# Nanobody mutations at the surface of an electron transfer subunit

The target was the FAD-binding FR-type domain of the probable dihydroorotate dehydrogenase B (NAD(+)) electron transfer subunit from Methanocella arvoryzae.

Target sequence: MRPISATIKEIIDETPTIKTFRLDVDDWLHGKPGQYVMVWIRGVDEVPMTLSYDNAITVQKVGEATEALFKLKAGDSVGIRGPYGNGWEI

Starting nanobody, numbered sequentially along the chain: EVQLLESGGGEVQPGGSLRLSCAASGFTVSTSALSWYRQAPGKQREWVSTIAPDGFTFYAESVKGRFTISRDNAKNTLYLQMSSLRAEDTAVYYCAKSRGEDDGSSVLGGLYWGQGTLVTVKP

Predicted starting complex, target first:
């Protein structure tokens, strides 16, 4: 599966080390909260993230990929593959 | 109390294999996302692999086809089977437990970390 480009709509600074990224993907990503997506940042390997409500991802800065993600701004793009997993609904 | 304890590191020749273990206590390994990270000297901590609670596995491109993440629920232990090792794989390897789904953390978030185990691939 090839990544699909997704624009970052909004970035919310939750703490100095945690940000929430809202993604412009509602037209094609039919994900549920608790499912996973692979997030590809240009020049870095893709990493898995958990979808929260409204197809957002909440990211803790823990290494190279998440450091790269933290440098992006609203209007920048990432690659998205998914969704994967069953989600929180049982 | 949640604890994670890595073991299995050591020196190995290029092309060799090692199996890392991460013994968990204070939680059941199948209820959280568990990850391996590594940090080489002078580099940022790099994600290696994750196993999600529902069993989905994810790998960094640099290790796909060479590393396998797994867990043994009876032993409450996470594993990383490493093969075809290269000098670039030299690093301290850490296991990490996510916060869990109830606070919205991603599978890469680390609330709990082990102390690390050193893997050295000789030149």
């Amino acid at each position: 599966m090839r990544p699909i480009s997704a624009t970052i709509k909004e970035i919310i600074d939750e703490t100095p080390t945690i940000k929430t990224f809202r993604l412009d993907v509602d037209d094609w990503l039919h994900g549920k909260p608790g499912q996973y997506v692979m997030v590809w940042i240009r020049g870095v390997d893709e990493v898995p993230m958990t979808l929260s409500y409204d197809n957002a991802i909440t990211v803790q800065k823990v290494g190279e990929a998440t450091e790269a993600l933290f440098k992006l701004k609203a209007g920048d793009s990432v690659g998205i593959r998914g969704p994967y997993g069953n989600g929180w609904e049982i | 109390e949640v604890q994670l304890l890595e073991s299995g590191g050591g020196e190995v020749q290029p092309g060799g294999s090692l199996r890392l273990s991460c013994a968990a206590s204070g939680f059941t390994v199948s209820t959280s996302a568990l990850s391996w990270y590594r940090q080489a000297p002078g580099k940022q901590r790099e994600w290696v692999s994750t196993i999600a609670p529902d069993g989905f596995t994810f790998y960094a491109e640099s290790v796909k086809g060479r590393f396998t993440i797994s867990r043994d629920n009876a032993k409450n232990t996470l594993y990383l089977q490493m093969s075809s090792l290269r000098a670039e794989d030299t690093a301290v390897y850490y296991c990490a437990k996510s916060r869990g789904e109830d606070d919205g953390s991603s599978v890469l978030g680390g609330l709990y970390w082990g102390q690390g185990t050193l893997v050295t691939v000789k030149p």

All structures and effects described here come from comparing computer predictions, and none was measured.

## Trial 1: F56→R/V107→Y

The starting nanobody served as the parent sequence. Its F56, in CDR2, rested on target Y84 and G85, and its V107, in CDR3, on target Y36 and P48. The modelled interaction became weaker, and the variant could not be placed reliably. A charge at one hydrophobic contact or extra bulk at the other may have spoiled the fit.

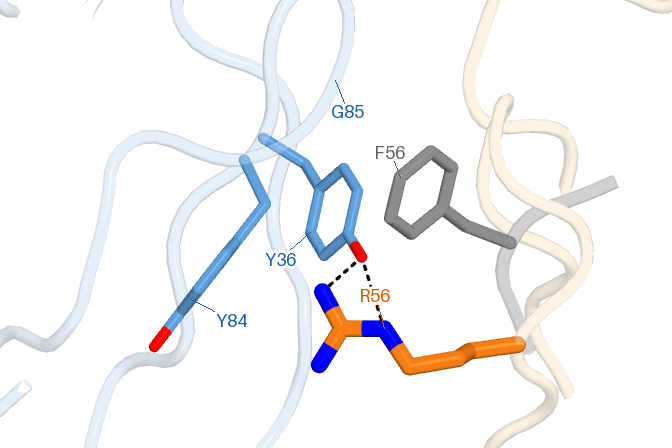
F56→R, with the old side chain gray, the new one orange, and target Y36, Y84 and G85 blue. Only one of the repeated predictions is pictured each time, with dashes for its possible hydrogen bonds; only those that persist from model to model count as bonds in the text.

## Trial 2: S105→Y/G110→Y

In CDR3, S105 grazed target T50 and T58, while the G110 backbone hydrogen-bonded to target Q60. The tyrosines weakened the modelled interaction and left the binding geometry uncertain. The loop possibly lacked room for two large rings.

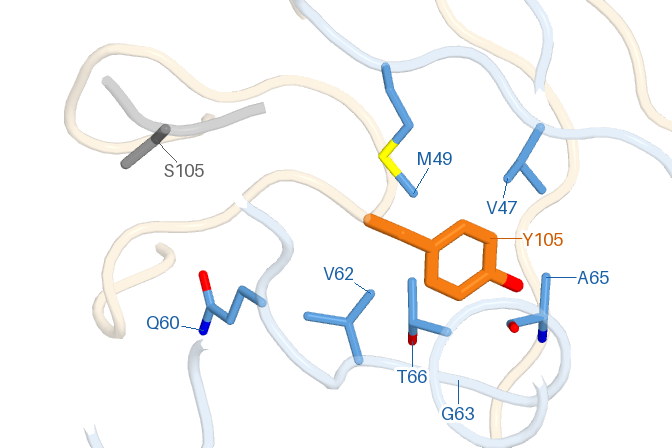
S105→Y overlaid on the parent pose, with target V47, M49, Q60 and V62.

## Trial 3: P53→A/D54→F

Binder P53 lightly touched target Y36, and its CDR2 neighbor D54 hydrogen-bonded to the backbone of target N86. A weaker modelled interaction followed, without a dependable pose. Phenylalanine cannot accept that bond, and removing proline may also have loosened the loop.

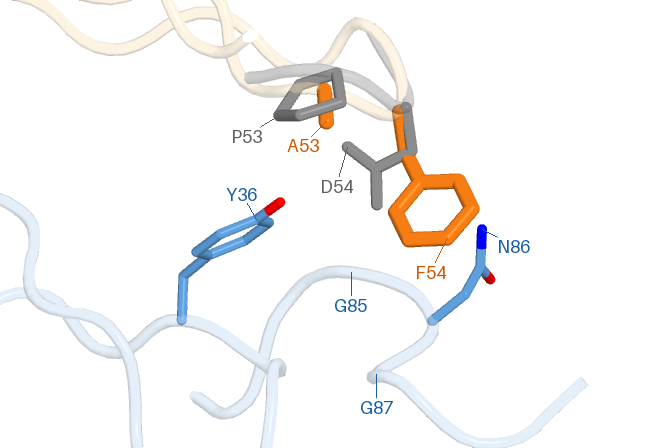
P53→A/D54→F overlaid on the parent pose, near target Y36, G85 and N86.

## Trial 4: D54→W/S105→Q

These mutations replaced the aspartate bonded to target N86 and the serine bordering target T50 and T58. The modelled interaction was weaker, and no clear arrangement emerged. Tryptophan was probably a poor substitute for a small hydrogen-bond acceptor, although glutamine may have contributed.

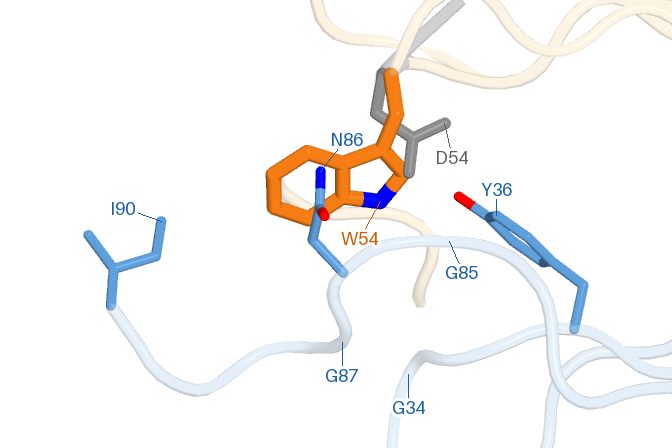
D54→W overlaid on the parent pose, near target Y36, G85 and N86.

## Trial 5: D54→N/F58→M

Alongside D54 and its bond to target N86, CDR2 residue F58 lay against target Y36, M38 and P48. The modelled interaction lost strength, and the new contacts could not be assigned. Both substitutions were fairly conservative, suggesting that the charge, the flat ring or both mattered.

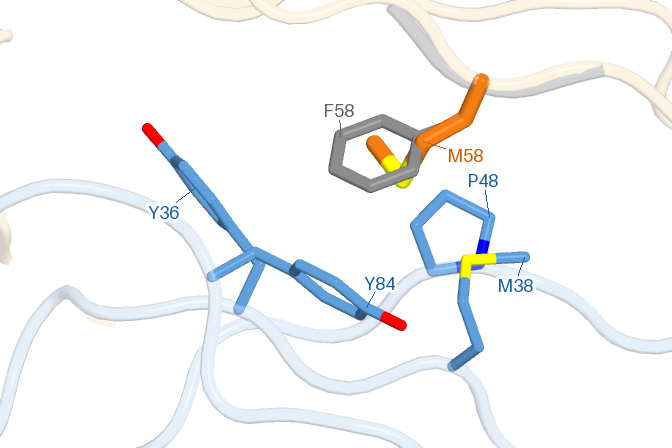
F58→M overlaid on the parent pose, among target Y36, M38, P48 and Y84.

## Trial 6: A52→L/F56→R/V107→Y

Binder A52, in CDR2, and V107 both met target Y36, while binder F56 covered target Y84 and G85. Changing all three gave a weaker modelled interaction and no trustworthy pose. Leucine thus failed to rescue the pair from trial 1.

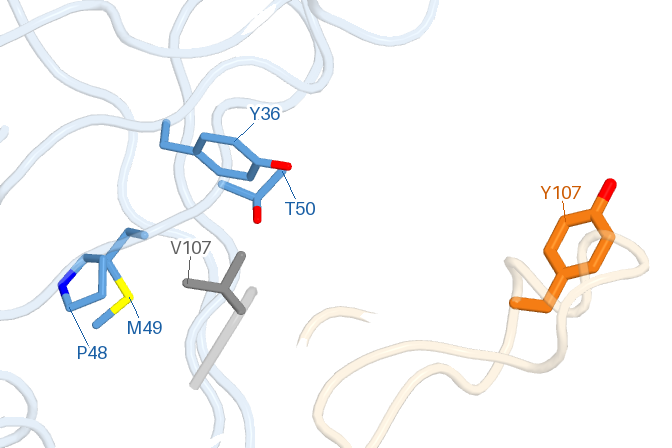
V107→Y overlaid on the parent pose, beside target Y36, P48, M49 and T50.

## Trial 7: D54→T/S105→K/L108→Y

Binder D54 bonded to target N86, S105 brushed target T50 and T58, and CDR3 residue L108 sat on target V47, P48 and M49. The modelled interaction weakened, with the placement unresolved, so the starting design remained the parent sequence. Tyrosine may have fitted that nonpolar strand poorly, but its effect was not isolated.

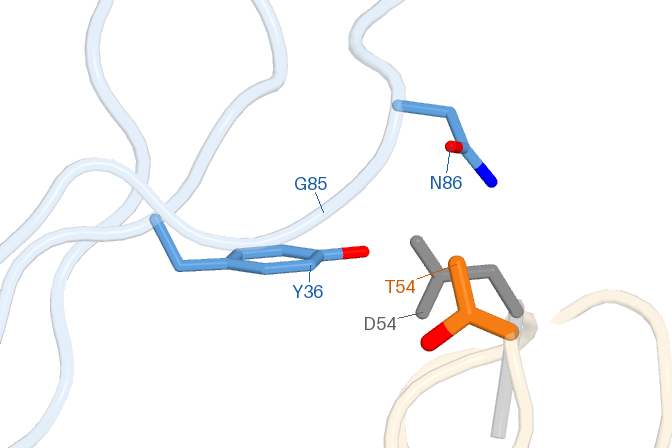
D54→T overlaid on the parent pose, near target Y36, G85 and N86.

## Trial 8: R99→T/G104→L/L111→E

In CDR3, R99 just reached target Q60, whereas G104 and L111 had no consistent partner. The modelled interaction grew stronger, and this variant became the parent sequence. L104 now lay against target S52 and W88, E111 grazed target Q60, and T99 made no lasting contact. Covering the tryptophan with a nonpolar group plausibly helped, though any of the mutations could have contributed.

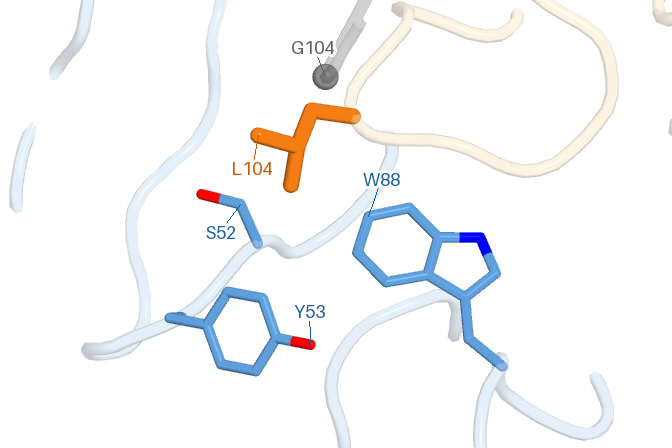
G104→L beside target S52, Y53 and W88.

## Trial 9: E101→D/D103→Y/E111→Y

Within CDR3, E101 had no regular contact, D103 skimmed target W88, and E111 skimmed target Q60. The result was a weaker modelled interaction. Y103 settled against target W88 and Y111 stayed marginal, but binder V107 lost its packing with target Y36 and P48. The added contact may have come at the expense of the loop's seating.

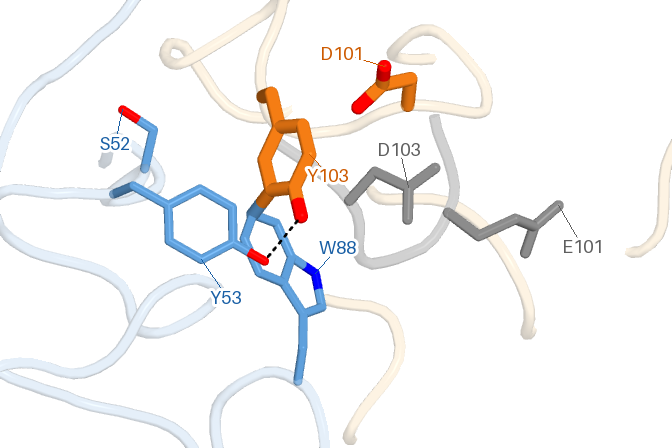
D103→Y and E101→D near target S52, Y53 and W88, with the parent overlaid on the new pose.

## Trial 10: F58→R/S105→G

Binder F58 nestled among target Y36, M38, P48 and Y84, while S105 scarcely met target T50. The modelled interaction became much weaker, and no reliable pose remained. Putting a charge into that hydrophobic patch was probably costly, and glycine may have added unwanted flexibility.

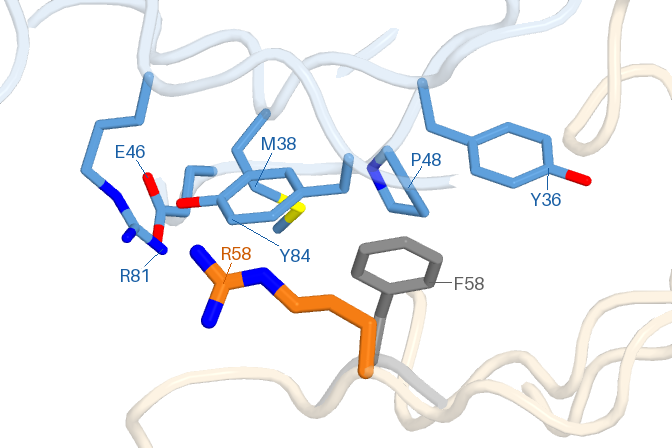
F58→R overlaid on the parent pose, among target Y36, M38, P48, R81 and Y84.

## Trial 11: A52→L/F56→I/L108→P

Binder A52 touched target Y36, F56 touched target Y84 and G85, and L108 spanned target V47 to M49. Together the mutations weakened the modelled interaction. L52 met target Y36 and Y84, and I56 kept only the latter. P108 disengaged, and framework residues Y37 and R45 lost contacts with target V62. New packing by binder A33 and T50 apparently could not compensate.

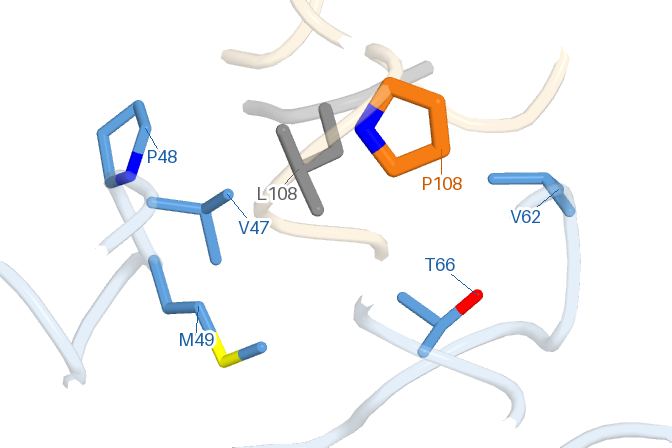
L108→P with target V47, P48, M49 and V62.

## Trial 12: D54→N/D103→A

In this parent sequence, D54 hydrogen-bonded to target Y36 and the target N86 backbone, while D103 grazed target W88. The modelled interaction weakened sharply, leaving the pose undefined. Asparagine trades a charged acceptor oxygen for a donor group, which may have disrupted those bonds, although alanine's share was unknown.

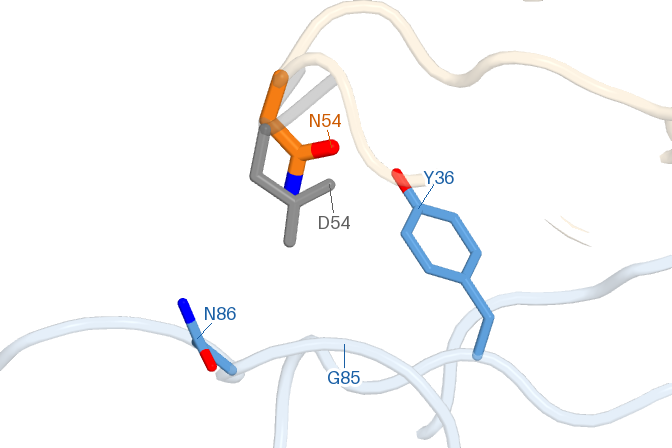
D54→N beside target Y36, G85 and N86.

## Trial 13: D102→Y/G109→T

CDR3 residue D102 had no stable partner, and G109 lay at the edge of target Q60 and V62. The modelled interaction came out weaker. Neither new residue engaged the target consistently, so the contacts offered little explanation.

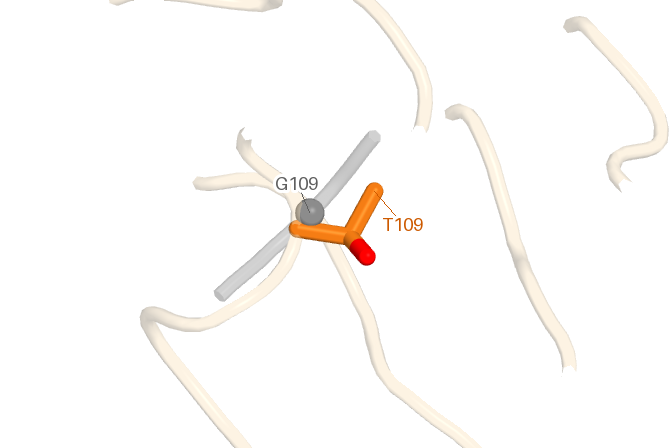
G109→T, with no target residue near enough to draw.

## Trial 14: D103→P/L104→G

Binder D103 brushed target W88, and L104 leaned on target S52 and W88. This pair strengthened the modelled interaction and was carried forward. P103 took over the packing against target W88, which G104 only grazed. Binder S106 gained a hydrogen bond to the target T50 backbone, and F56 reached target Y36. Proline often sits well on aromatic rings, and the adjacent glycine may have let the loop turn favorably.

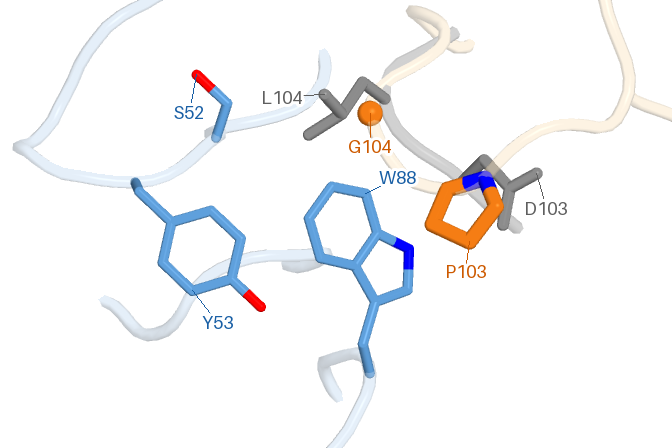
D103→P/L104→G beside target S52, Y53 and W88.

## Trial 15: S105→H/G110→E

Binder S105 and G110 now hydrogen-bonded through their backbones to target T50 and Q60, respectively. The modelled interaction was far weaker with the replacements. Both bonds survived, but binder D54 and F56 lost contact with target Y36. Larger CDR3 side chains may have shifted the nanobody enough to disturb CDR2.

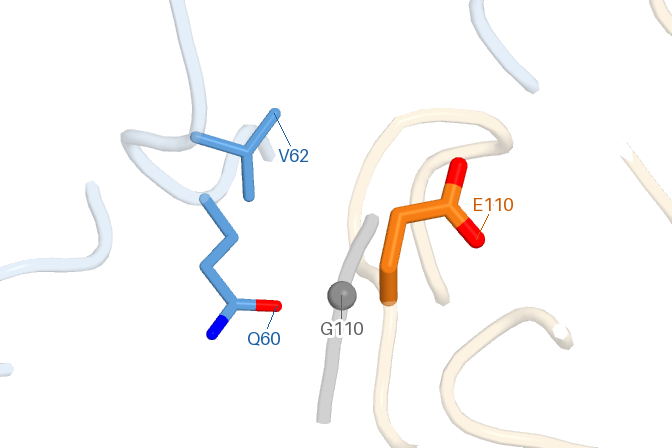
G110→E near target Q60 and V62.

## Trial 16: E101→D/S105→Y

Binder E101 lacked a steady contact, and the S105 backbone bonded to target T50. Mutating both greatly weakened the modelled interaction. Y105 kept that bond, but binder S106 lost its own to target T50, and F56 left target Y36. The ring possibly distorted the neighboring backbone.

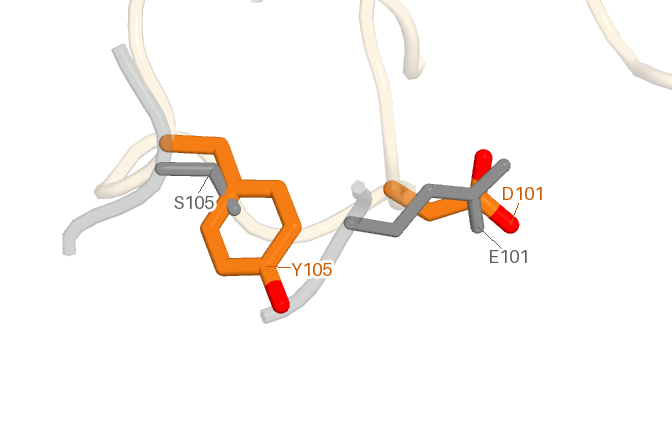
E101→D/S105→Y, with no target residue near enough to draw.

## Trial 17: S105→G/S106→P/V107→Y

All three binder residues hydrogen-bonded to target T50, and V107 also pressed on target Y36, P48 and M49. A far weaker modelled interaction resulted. G105 kept its bond, P106 made only glancing contacts, and Y107 lay instead on target T58, V59 and Q60. Binder G110 lost its bond to target Q60, suggesting that the loop had been displaced.

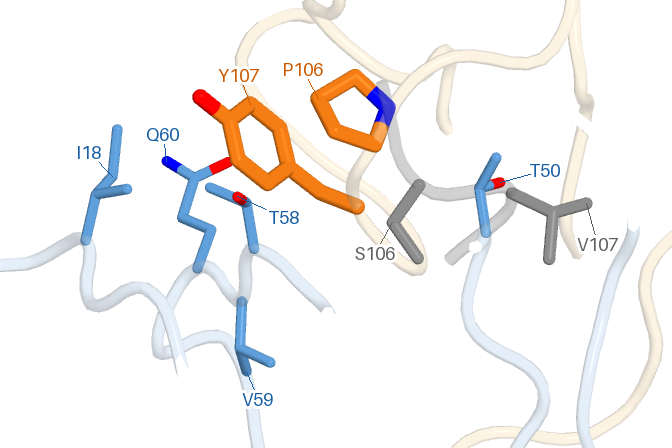
S106→P and V107→Y near target T50, T58, V59 and Q60, with the parent overlaid on the new pose.

## Trial 18: F56→Q/S106→G

Binder F56 rested on target Y36 and G85, and the S106 hydroxyl bonded to the target T50 backbone. The modelled interaction became markedly weaker. Q56 hydrogen-bonded to target Y36 and the G106 backbone to target T50, yet binder D54 lost its bond to target N86 and F58 left target P48. The new polar contacts apparently did not make up for a loosened CDR2.

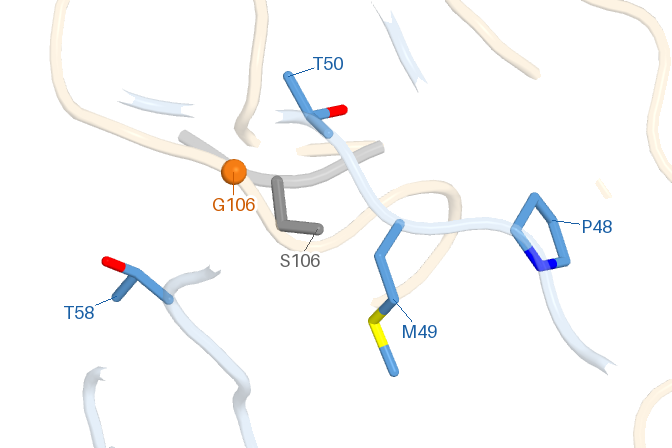
S106→G with target P48, M49, T50 and T58.

## Trial 19: T99→R/E101→D

Neither of these CDR3 residues touched the target consistently. The modelled interaction became stronger, and both mutations were kept. R99 and D101 likewise made no steady contact, but binder D54 gained another hydrogen bond to target N86, while S106 met target M49 and bonded to the target T58 backbone. The effect was presumably indirect, perhaps through loop shape.

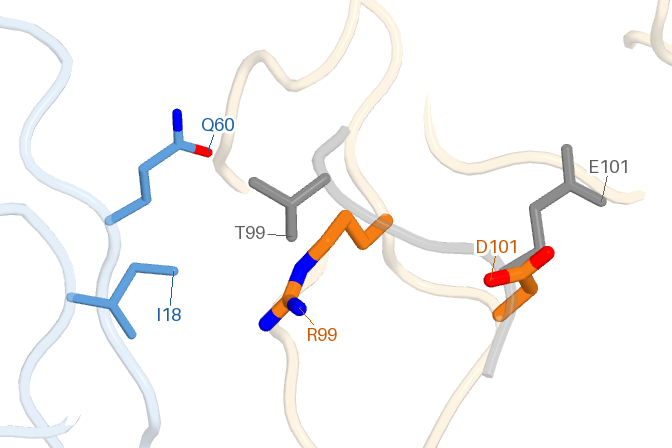
T99→R/E101→D with target I18 and Q60.

## What the predictions favored

Trial 19 gave the best design, with a modelled interaction far stronger than that of the start. Positions 99 and 104 had returned to their starting residues, leaving E101→D/D103→P/L111→E as the net change.

Final sequence: EVQLLESGGGEVQPGGSLRLSCAASGFTVSTSALSWYRQAPGKQREWVSTIAPDGFTFYAESVKGRFTISRDNAKNTLYLQMSSLRAEDTAVYYCAKSRGDDPGSSVLGGEYWGQGTLVTVKP

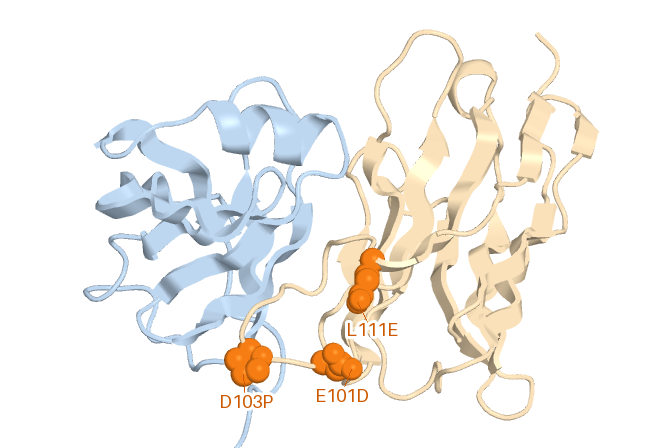
The final complex, with the target pale blue, the binder pale orange and side chains that differ from the start as orange spheres.

The predictions favored hydrophobic cover over target Y36, M38, V47 to M49 and Y84, supplied by aromatic binder residues W47, F56 and F58 and aliphatic V107 and L108. Framework Y37 and W113 met target V62, although no framework position was varied. Around this core, the preferred binder had aspartate at 54 for target Y36 and N86, proline at 103 against target W88, serines at 105 and 106 beside target T50, and glycine at 110 by target Q60.

The predictions disfavored variants that replaced binder D54, put polar or charged side chains at 56 or 58, introduced proline at 106 or 108, or added bulk at 105, 107 or 110. Because mutations always came in groups, these individual preferences remained inferences. Together they pointed to a compact CDR3 that reached target W88 while leaving the strand contacts and CDR2 in place.